The target was a DUF6950 domain-containing protein.

Target sequence: MHIADFVAAEAQKPFRWGETDCASTADRWIKDKTGLSPLVRAGLIYRDEYDATAILIERGGFPVIVNRAMKLVGFEKTEAPQIGDVGLILRSGRMCLAIRTETLWFSRDESGLVGAPLDAVWKAWRIQCQ

Starting antibody Fv, numbered sequentially along each chain (H: heavy, L: light; target residues take no prefix): VH: QVQLQESGPGLVKPSETLSLTCTVSGFSVSNYDWHWVRQAPGKGLEWLGVINDFGYTFYNTPFTSRLTISVDTSKNQFSLKLSSVTAADTAVYYCAREDELTLEHWGQGTLVTVSS VL: EIVLTQSPDFQSVTPKEKVTITCRASQSVGSFLHWYQQKPDQSPKLLIKHANKLESGIPSRFSGSGSGTDFTLTINSLEAEDAATYYCQQSQSFPWTFGQGTKLEIK

Computed backbone of the complex, before any changes:
């Protein structure tokens, strides 16, 4: 699926913890591109904000669990993200997962669909078939 | 055994650039996020910024125009440059390694005095 | 920016007494609040991570509690070696911030 088609499909969805939050949205894109769900494999499976928070605290925080998940499935770090790559981005000093598009980082939070400038990247991984 | 050691000039003239290096032993600098923290004499701890294992940085608001943090993987070091210093920049400077969103390992600290 | 305010700024305490230090955040930090001890002429040392997790090698007389905006460091049965300055620090969001510190003296 091309990134533009994925974004259009995601735009039809409301925010839901465990289904259409920033982590679930990024994991769904990765599964579409590679057949892998690194965040699910790392145990980031939850149904509401309370469960998500408990998992994050247990595992040492969001960037820690994401980094371990990407390493577990063998995705390489990149300092030069390309269209379709996944990254942790900063919005108001806080992190979320996002998908690199041509002009912005595409993500979703409790306020809905969000875009962040390309320089908001904190960490990025090359998303490609293994 | 993890060891962090700050090094650099202990005296810097006003308006010049303060430059410090943290040498890392026991771990690769490429595998962790690295922070700088300072403490003016008799004062509290002040977080300056971070460089992560991907090379991205974040600087505390007062320092965004003056601070540069960088990594030299070949020397297993990371560094701090603070431009246009004044006496207010006199402090003990610490390098630290992040683990699980905390600062678990710290260097010994090095005093830098800004004076003519 | 999240401001952390500690209380008290200074406390003189008799050995073997219980000490409570508080940290209040200007906005929620969830559980991403940590406690450090700094003895004179030494680097800070991590005591408590993620509000209530005791760091390895730290004596069990230290404990932490709280979530959101209100946090407490407790030291049961103080020892002379606990004379130090204690800092809280949040890592919920950048910039990371420290509290102003609480100096404990043992007397």
């Amino acid at each position: 699926m091309h990134i533009a088609d994925f974004v259009a499909a995601e735009a039809q969805k409301p925010f839901r913890w465990g289904e259409t939050d920033c982590a679930s949205t990024a994991d769904r894109w990765i599964k579409d591109k590679t057949g892998l769900s690194p965040l699910v494999r790392a145990g980031l499976i939850y149904r509401d904000e309370y469960d998500a928070t408990a998992i994050l605290i247990e595992r040492g925080g969001f960037p820690v669990i994401v980094n371990r998940a990407m390493k577990l499935v063998g995705f390489e770090k990149t300092e030069a993200p390309q269209i379709g790559d996944v990254g942790l981005i900063l919005r108001s000093g806080r992190m979320c997962l996002a998908i690199r598009t041509e002009t912005l980082w595409f993500s979703r939070d409790e306020s809905g669909l969000v875009g962040a400038p390309l320089d908001a990247v904190w960490k990025a991984w090359r998303i490609q078939c293994q | 055994q993890v060891q962090l050691q700050e090094s650099g000039p202990g005296l810097v003239k006003p308006s010049e650039t303060l430059s410090l290096t943290c040498t890392v032993s026991g771990f690769s600098v490429s595998n962790y996020d690295w922070h700088w923290v300072r403490q003016a004499p008799g004062k509290g701890l002040e977080w300056l910024g971070v460089i992560n294992d991907f090379g991205y940085t974040f600087y505390n608001t007062p320092f965004t125009s003056r601070l540069t943090i960088s990594v030299d993987t070949s020397k297993n070091q990371f560094s701090l440059k603070l431009s246009s210093v004044t006496a207010a920049d006199t402090a003990v400077y610490y390098c630290a390694r992040e683990d699980e969103l905390t600062l678990e390992h710290w260097g010994q600290g090095t005093l830098v005095t800004v004076s003519s | 920016e999240i401001v952390l305010t500690q209380s008290p700024d200074f406390q003189s305490v008799t050995p073997k007494e219980k000490v409570t230090i508080t940290c209040r955040a200007s906005q929620s930090v969830g559980s991403f609040l940590h406690w450090y001890q700094q003895k004179p002429d030494q680097s800070p040392k991590l005591l408590i991570k993620h509000a209530n997790k005791l760091e390895s090698g730290i004596p069990s007389r230290f404990s932490g509690s709280g979530s959101g905006t209100d946090f407490t460091l407790t030291i049961n049965s103080l020892e002379a070696e606990d004379a130090a300055t204690y800092y809280c620090q949040q890592s919920q969001s950048f910039p990371w911030t420290f509290g102003q510190g609480t100096k404990l003296e043992i007397k």

All structures and binding effects here were predicted, and none was measured.

The first mutant changed H:aspartate 33 to glutamine in CDR-H1, where the aspartate had formed a salt bridge with target Lys123. It ranked far worse than the starting design, which remained the reference, meaning the best design so far. No reliable binding pose emerged. Glutamine is longer and uncharged, so the loss of charge pairing was the likely cause.

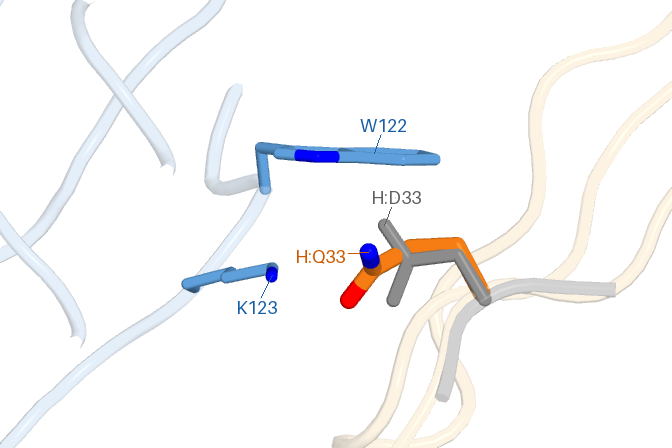
H:aspartate 33 to glutamine, overlaid on the reference pose near Trp122 and Lys123, with the old side chain gray, the new one orange and target residues blue. Each close-up shows one of several predicted models, with close polar atoms joined by dashes; the text goes by what most predictions agree on, which may be fewer bonds.

Next came H:asparagine 52 to tryptophan in CDR-H2. The asparagine had hydrogen-bonded to the backbone of Trp122 and rested against that residue and Lys123. The predicted effect was strongly negative, and the antibody could not be placed with confidence. A bulky indole probably could neither fit against this target strand nor reproduce the amide's hydrogen bond.

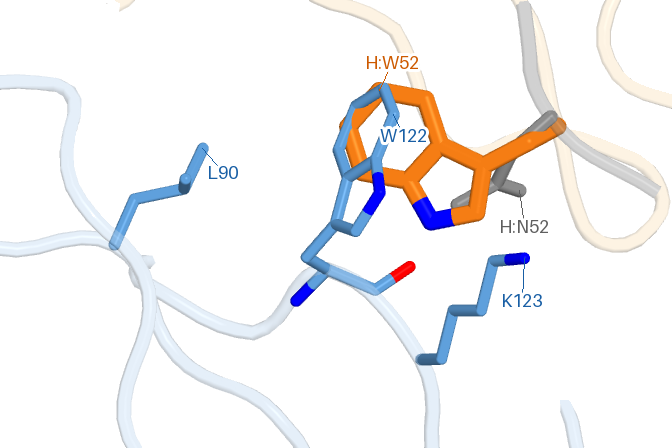
H:asparagine 52 to tryptophan, overlaid on the reference pose beside Leu90, Trp122 and Lys123.

In the same loop, H:phenylalanine 54 to leucine replaced a ring that had touched Lys77, Lys123, Ala124 and Trp125. This mutant ranked better and became the reference. Leucine stayed against the lysines but exchanged Ala124 and Trp125 for Thr78 and Glu79. The smaller, branched side chain may have fitted more comfortably beside that target loop.

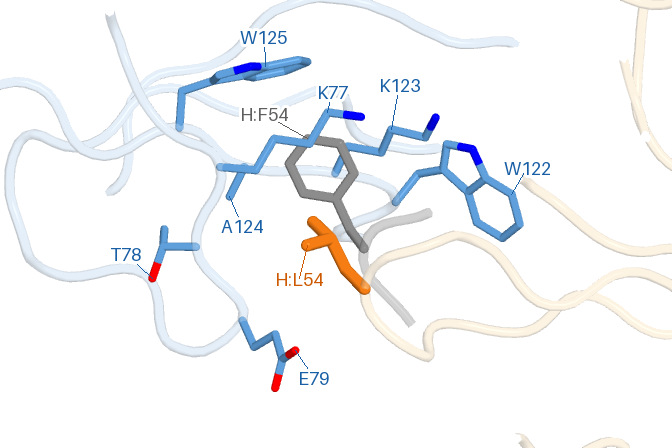
H:phenylalanine 54 to leucine, with Lys77 through Glu79 and Trp122 through Trp125.

In CDR-L3, L:glutamine 92 to leucine altered a residue lying against Arg94. The ranking was essentially unchanged, and the change was not kept. Leucine still touched Arg94, and L:Ser93 gained contact with Gly93, while the backbone of L:Ser28 lost its hydrogen bond to Arg94. These shifts may have offset each other.

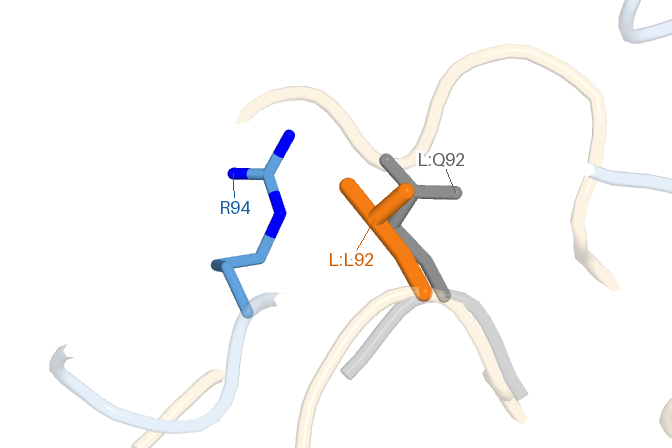
L:glutamine 92 to leucine, beside Arg94.

The change of H:valine 50 to isoleucine enlarged a CDR-H2 side chain that had leaned on Trp122. It ranked worse than the reference. Isoleucine still reached Trp122, but L:His50, on the other chain, lost contact with Gly60. The extra carbon may have nudged the antibody out of a close fit.

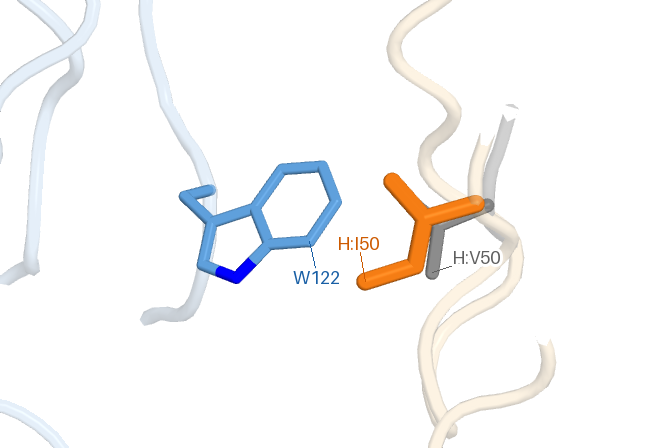
H:valine 50 to isoleucine, next to Trp122.

The following mutant combined L:glycine 30 to leucine with L:glutamine 92 to leucine. The glycine, in CDR-L1, had made no consistent target contact, and the glutamine had touched Arg94. The predicted effect was positive, and both changes joined H:Leu54 in the reference. L:Leu30 reached Thr53 on a target helix, while L:Leu92 stayed against Arg94. L:Ser93 gained a hydrogen bond to the Gly93 backbone and L:Phe94 settled against Gly93, although the bond from L:Ser28 to Arg94 was again lost. Since L:Leu92 alone had been neutral, the gain probably came from the new packing by L:Leu30, though it may have needed both leucines.

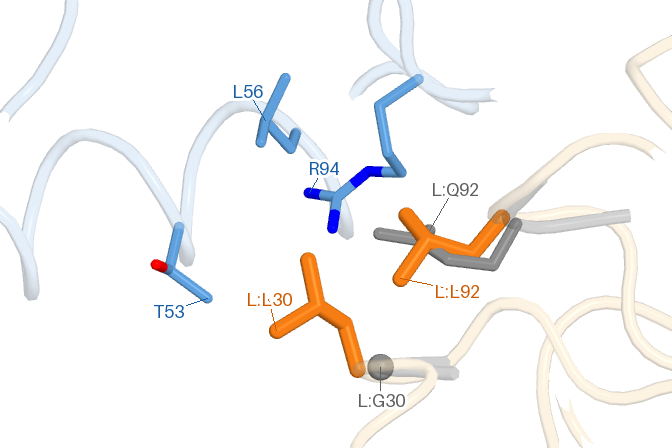
L:glycine 30 to leucine and L:glutamine 92 to leucine, with Thr53, Leu56 and Arg94.

H:valine 50 to isoleucine was then paired with H:threonine 57 to glycine. The valine had sat against Trp122, which the threonine only grazed. The pair ranked far worse. Both positions kept much the same relation to Trp122, but H:Phe58 lost Leu90, and L:Phe32 exchanged Leu56 and Gly60 for Ile57. Isoleucine had already been unfavorable in the earlier reference, and glycine may have added to the cost by loosening CDR-H2.

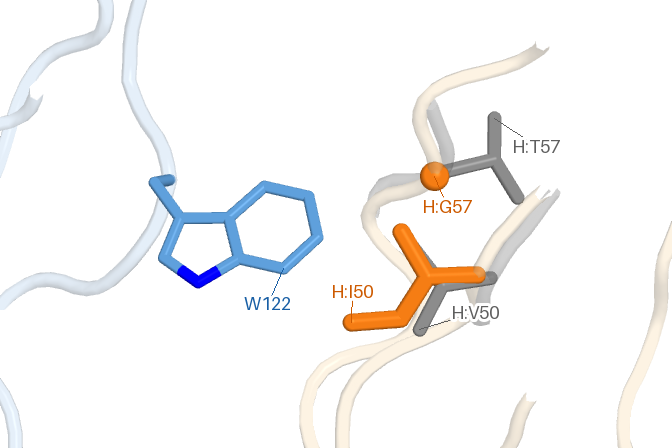
H:valine 50 to isoleucine and H:threonine 57 to glycine, near Trp122.

Changing H:phenylalanine 58 to tyrosine added a hydroxyl to a CDR-H2 ring that had rested on Leu90. The predicted effect was about neutral, so phenylalanine stayed. Tyrosine touched Trp122 as well as Leu90, without evident benefit. The ring common to both residues probably supplied the useful packing.

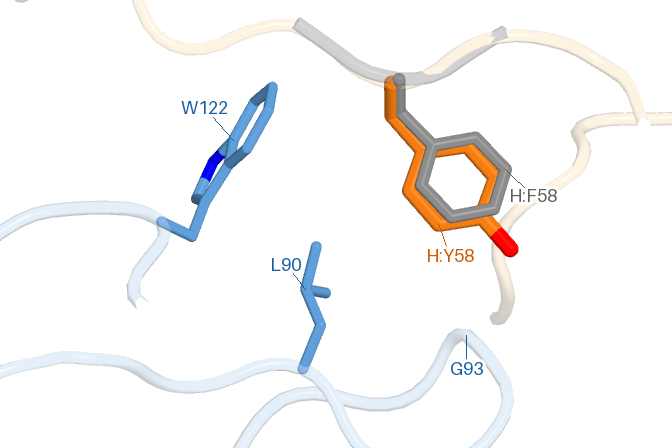
H:phenylalanine 58 to tyrosine, with Leu90, Gly93 and Trp122.

Another CDR-H2 mutant carried H:aspartate 53 to lysine and H:tyrosine 56 to glutamate. The aspartate had formed salt bridges with Lys77 and Lys123. The tyrosine had hydrogen-bonded to the Glu79 backbone and lain against Val121 and Trp122. This mutant ranked far worse and gave no dependable pose. A lysine among lysines and a glutamate near Glu79 could both have been repelled, and the aromatic surface was gone too, but these effects could not be separated.

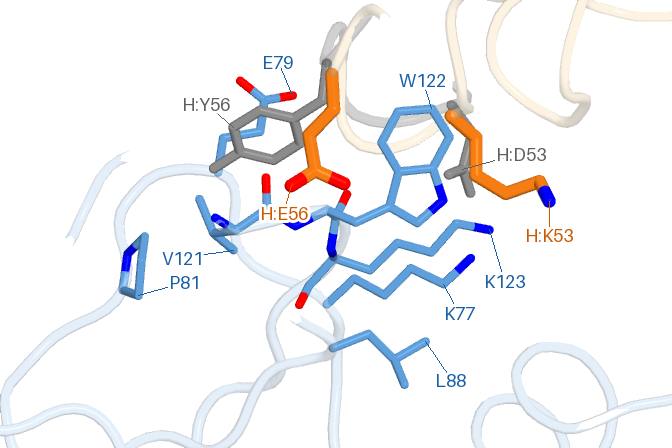
H:aspartate 53 to lysine and H:tyrosine 56 to glutamate, overlaid on the reference pose near Lys77, Glu79, Val121, Trp122 and Lys123.

H:tyrosine 56 to histidine followed, replacing the same ring that had met Glu79, Val121 and Trp122. It ranked level with the reference and was not carried forward. Histidine retained only the Trp122 contact, and L:Ser93 lost its hydrogen bond to Gly93. This suggested that a ring against Trp122 was sufficient and that the lost hydrogen bonds contributed little.

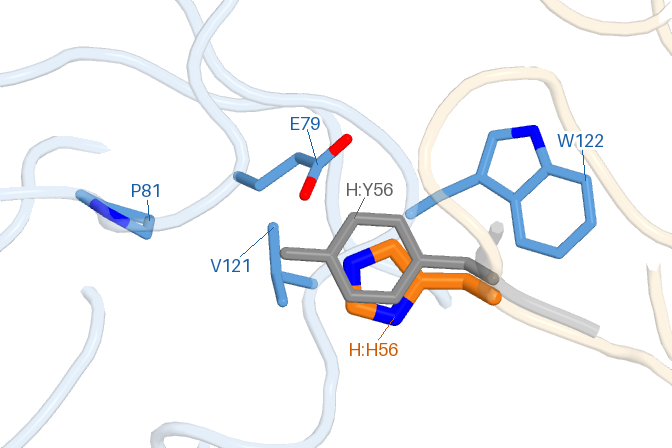
H:tyrosine 56 to histidine, with Glu79, Pro81, Val121 and Trp122.

The next mutant joined H:aspartate 53 to serine with H:leucine 101 to arginine. The aspartate had paired with Lys77 and Lys123, and the leucine, in CDR-H3, had touched Pro63. The predicted effect was large and negative, with the antibody's placement left uncertain. Serine removed the charge facing the lysines, while arginine brought a long, charged side chain to a nonpolar patch. Either or both could have been responsible.

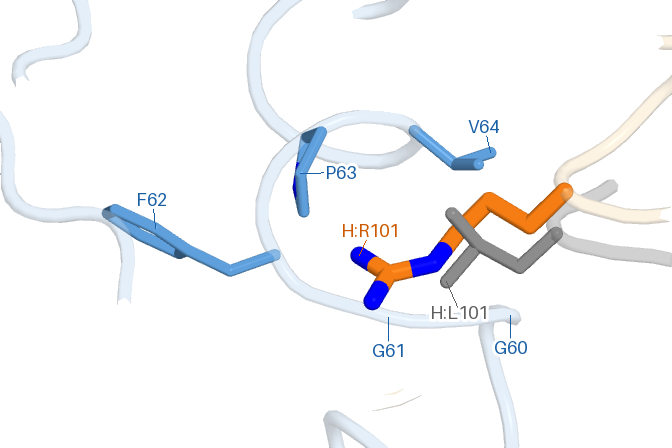
H:leucine 101 to arginine, with Gly60, Gly61, Phe62, Pro63 and Val64.

H:valine 50 to leucine was tried together with H:glutamate 100 to phenylalanine. The valine had contacted Trp122, and the glutamate, in CDR-H3, had formed a salt bridge with Arg68. Against the reference, the mutant ranked worse. The antibody adopted a different pose, in which H:Phe100 touched Leu72 and H:Leu50 had no persistent partner. Losing the salt bridge, reshaping the side chain beside Trp122, or both may have destabilized the earlier arrangement.

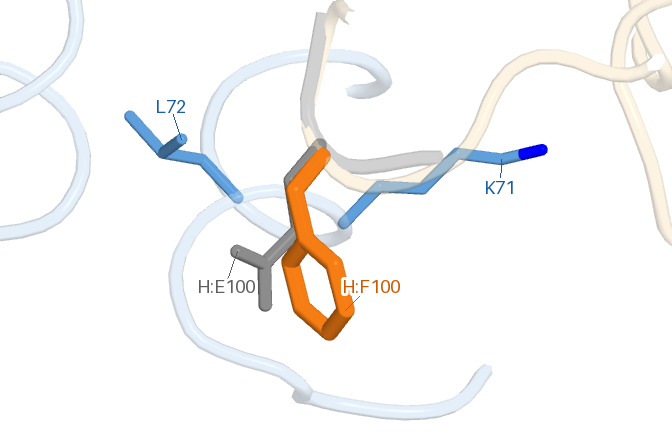
H:glutamate 100 to phenylalanine near Lys71 and Leu72, with the reference overlaid on the mutant's pose.

In CDR-L1, L:serine 31 to arginine came with L:phenylalanine 32 to leucine. The serine had touched Ile57, and the phenylalanine had covered Leu56, Gly60 and Gly61. A strongly negative effect was predicted. Arginine kept Ile57 and leucine kept the glycines, but the Leu56 contact disappeared. Farther away, H:Asn52 and H:Asp53 lost their interactions with Lys123, L:Ser93 left Arg94, and H:Leu54 gained Thr78. A flat ring may have suited the exposed glycine backbone better, or arginine may have crowded the helix, as neither change was tested alone.

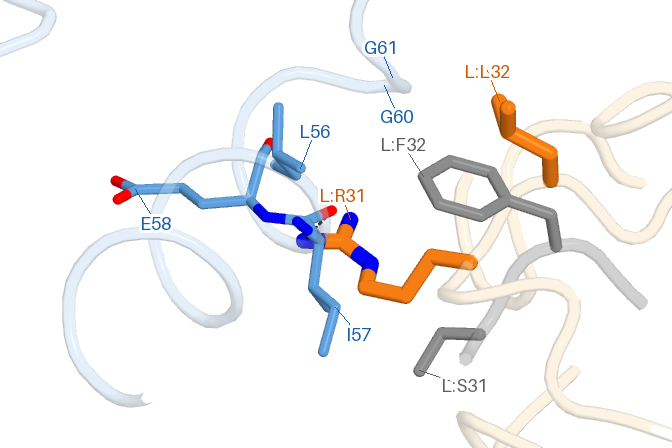
L:serine 31 to arginine and L:phenylalanine 32 to leucine, with Leu56, Ile57, Glu58, Gly60 and Gly61.

H:aspartate 33 to tryptophan was combined with L:phenylalanine 32 to threonine. The aspartate had paired with Lys123, and the phenylalanine had lain over Leu56, Gly60 and Gly61. The combination ranked far worse, and no trustworthy pose was found. It probably suffered from putting bulk in place of a salt bridge, from shrinking a broad nonpolar contact, or from both.

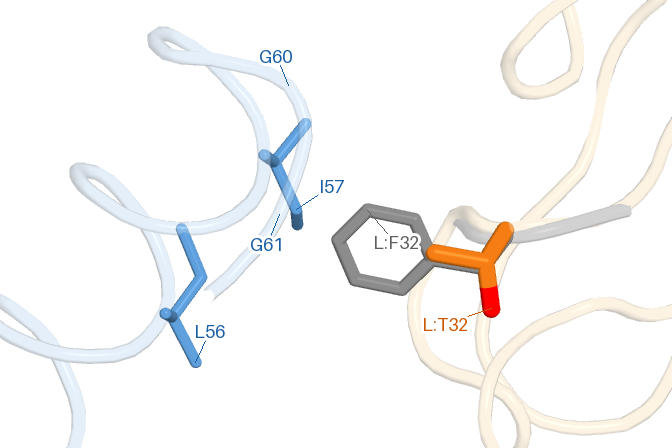
L:phenylalanine 32 to threonine, overlaid on the reference pose beside Leu56, Ile57, Gly60 and Gly61.

The best design overall carried H:phenylalanine 54 to leucine, L:glycine 30 to leucine and L:glutamine 92 to leucine. It ranked far better than the start, and its interface was predicted with confidence.

Final sequence: VH: QVQLQESGPGLVKPSETLSLTCTVSGFSVSNYDWHWVRQAPGKGLEWLGVINDLGYTFYNTPFTSRLTISVDTSKNQFSLKLSSVTAADTAVYYCAREDELTLEHWGQGTLVTVSS VL: EIVLTQSPDFQSVTPKEKVTITCRASQSVLSFLHWYQQKPDQSPKLLIKHANKLESGIPSRFSGSGSGTDFTLTINSLEAEDAATYYCQQSLSFPWTFGQGTKLEIK

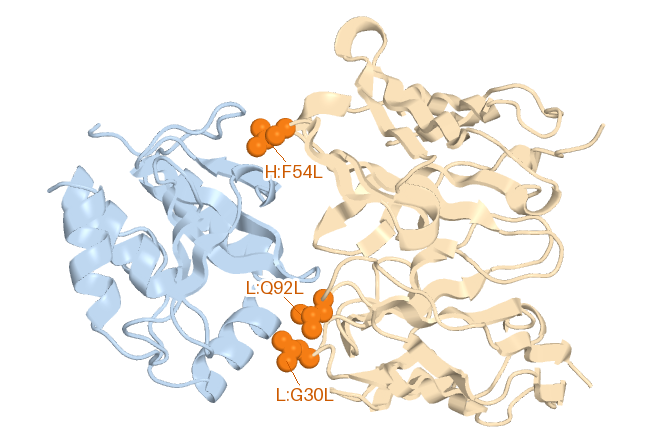
The whole final complex, with the target pale blue, the antibody pale orange, and the side chains of H:Leu54, L:Leu30 and L:Leu92 as orange spheres.

The predictions favored acidic side chains facing the target's basic ones: H:Asp33 at Lys123, H:Asp53 at Lys77 and Lys123, and H:Glu100 at Arg68. Of these, only H:Asp33 was tested alone. Around Trp122 and Leu90, they favored compact H:Val50 and H:Asn52, and accepted tyrosine or histidine at H:56 and phenylalanine or tyrosine at H:58. Leucine was preferred at H:54, beside Lys77, and at L:30, against Thr53, in the company of L:Leu92. L:Phe32 and H:Leu101 covered the nonpolar surface from Leu56 to Pro63 and appeared worth keeping, on the evidence of paired changes. L:Phe94 also lay against Leu90, Met95 and Trp122, but was never varied. The predictions disfavored extra bulk at H:50 or H:52, along with mutants that removed or reversed the acidic charges or gave up the ring at L:32.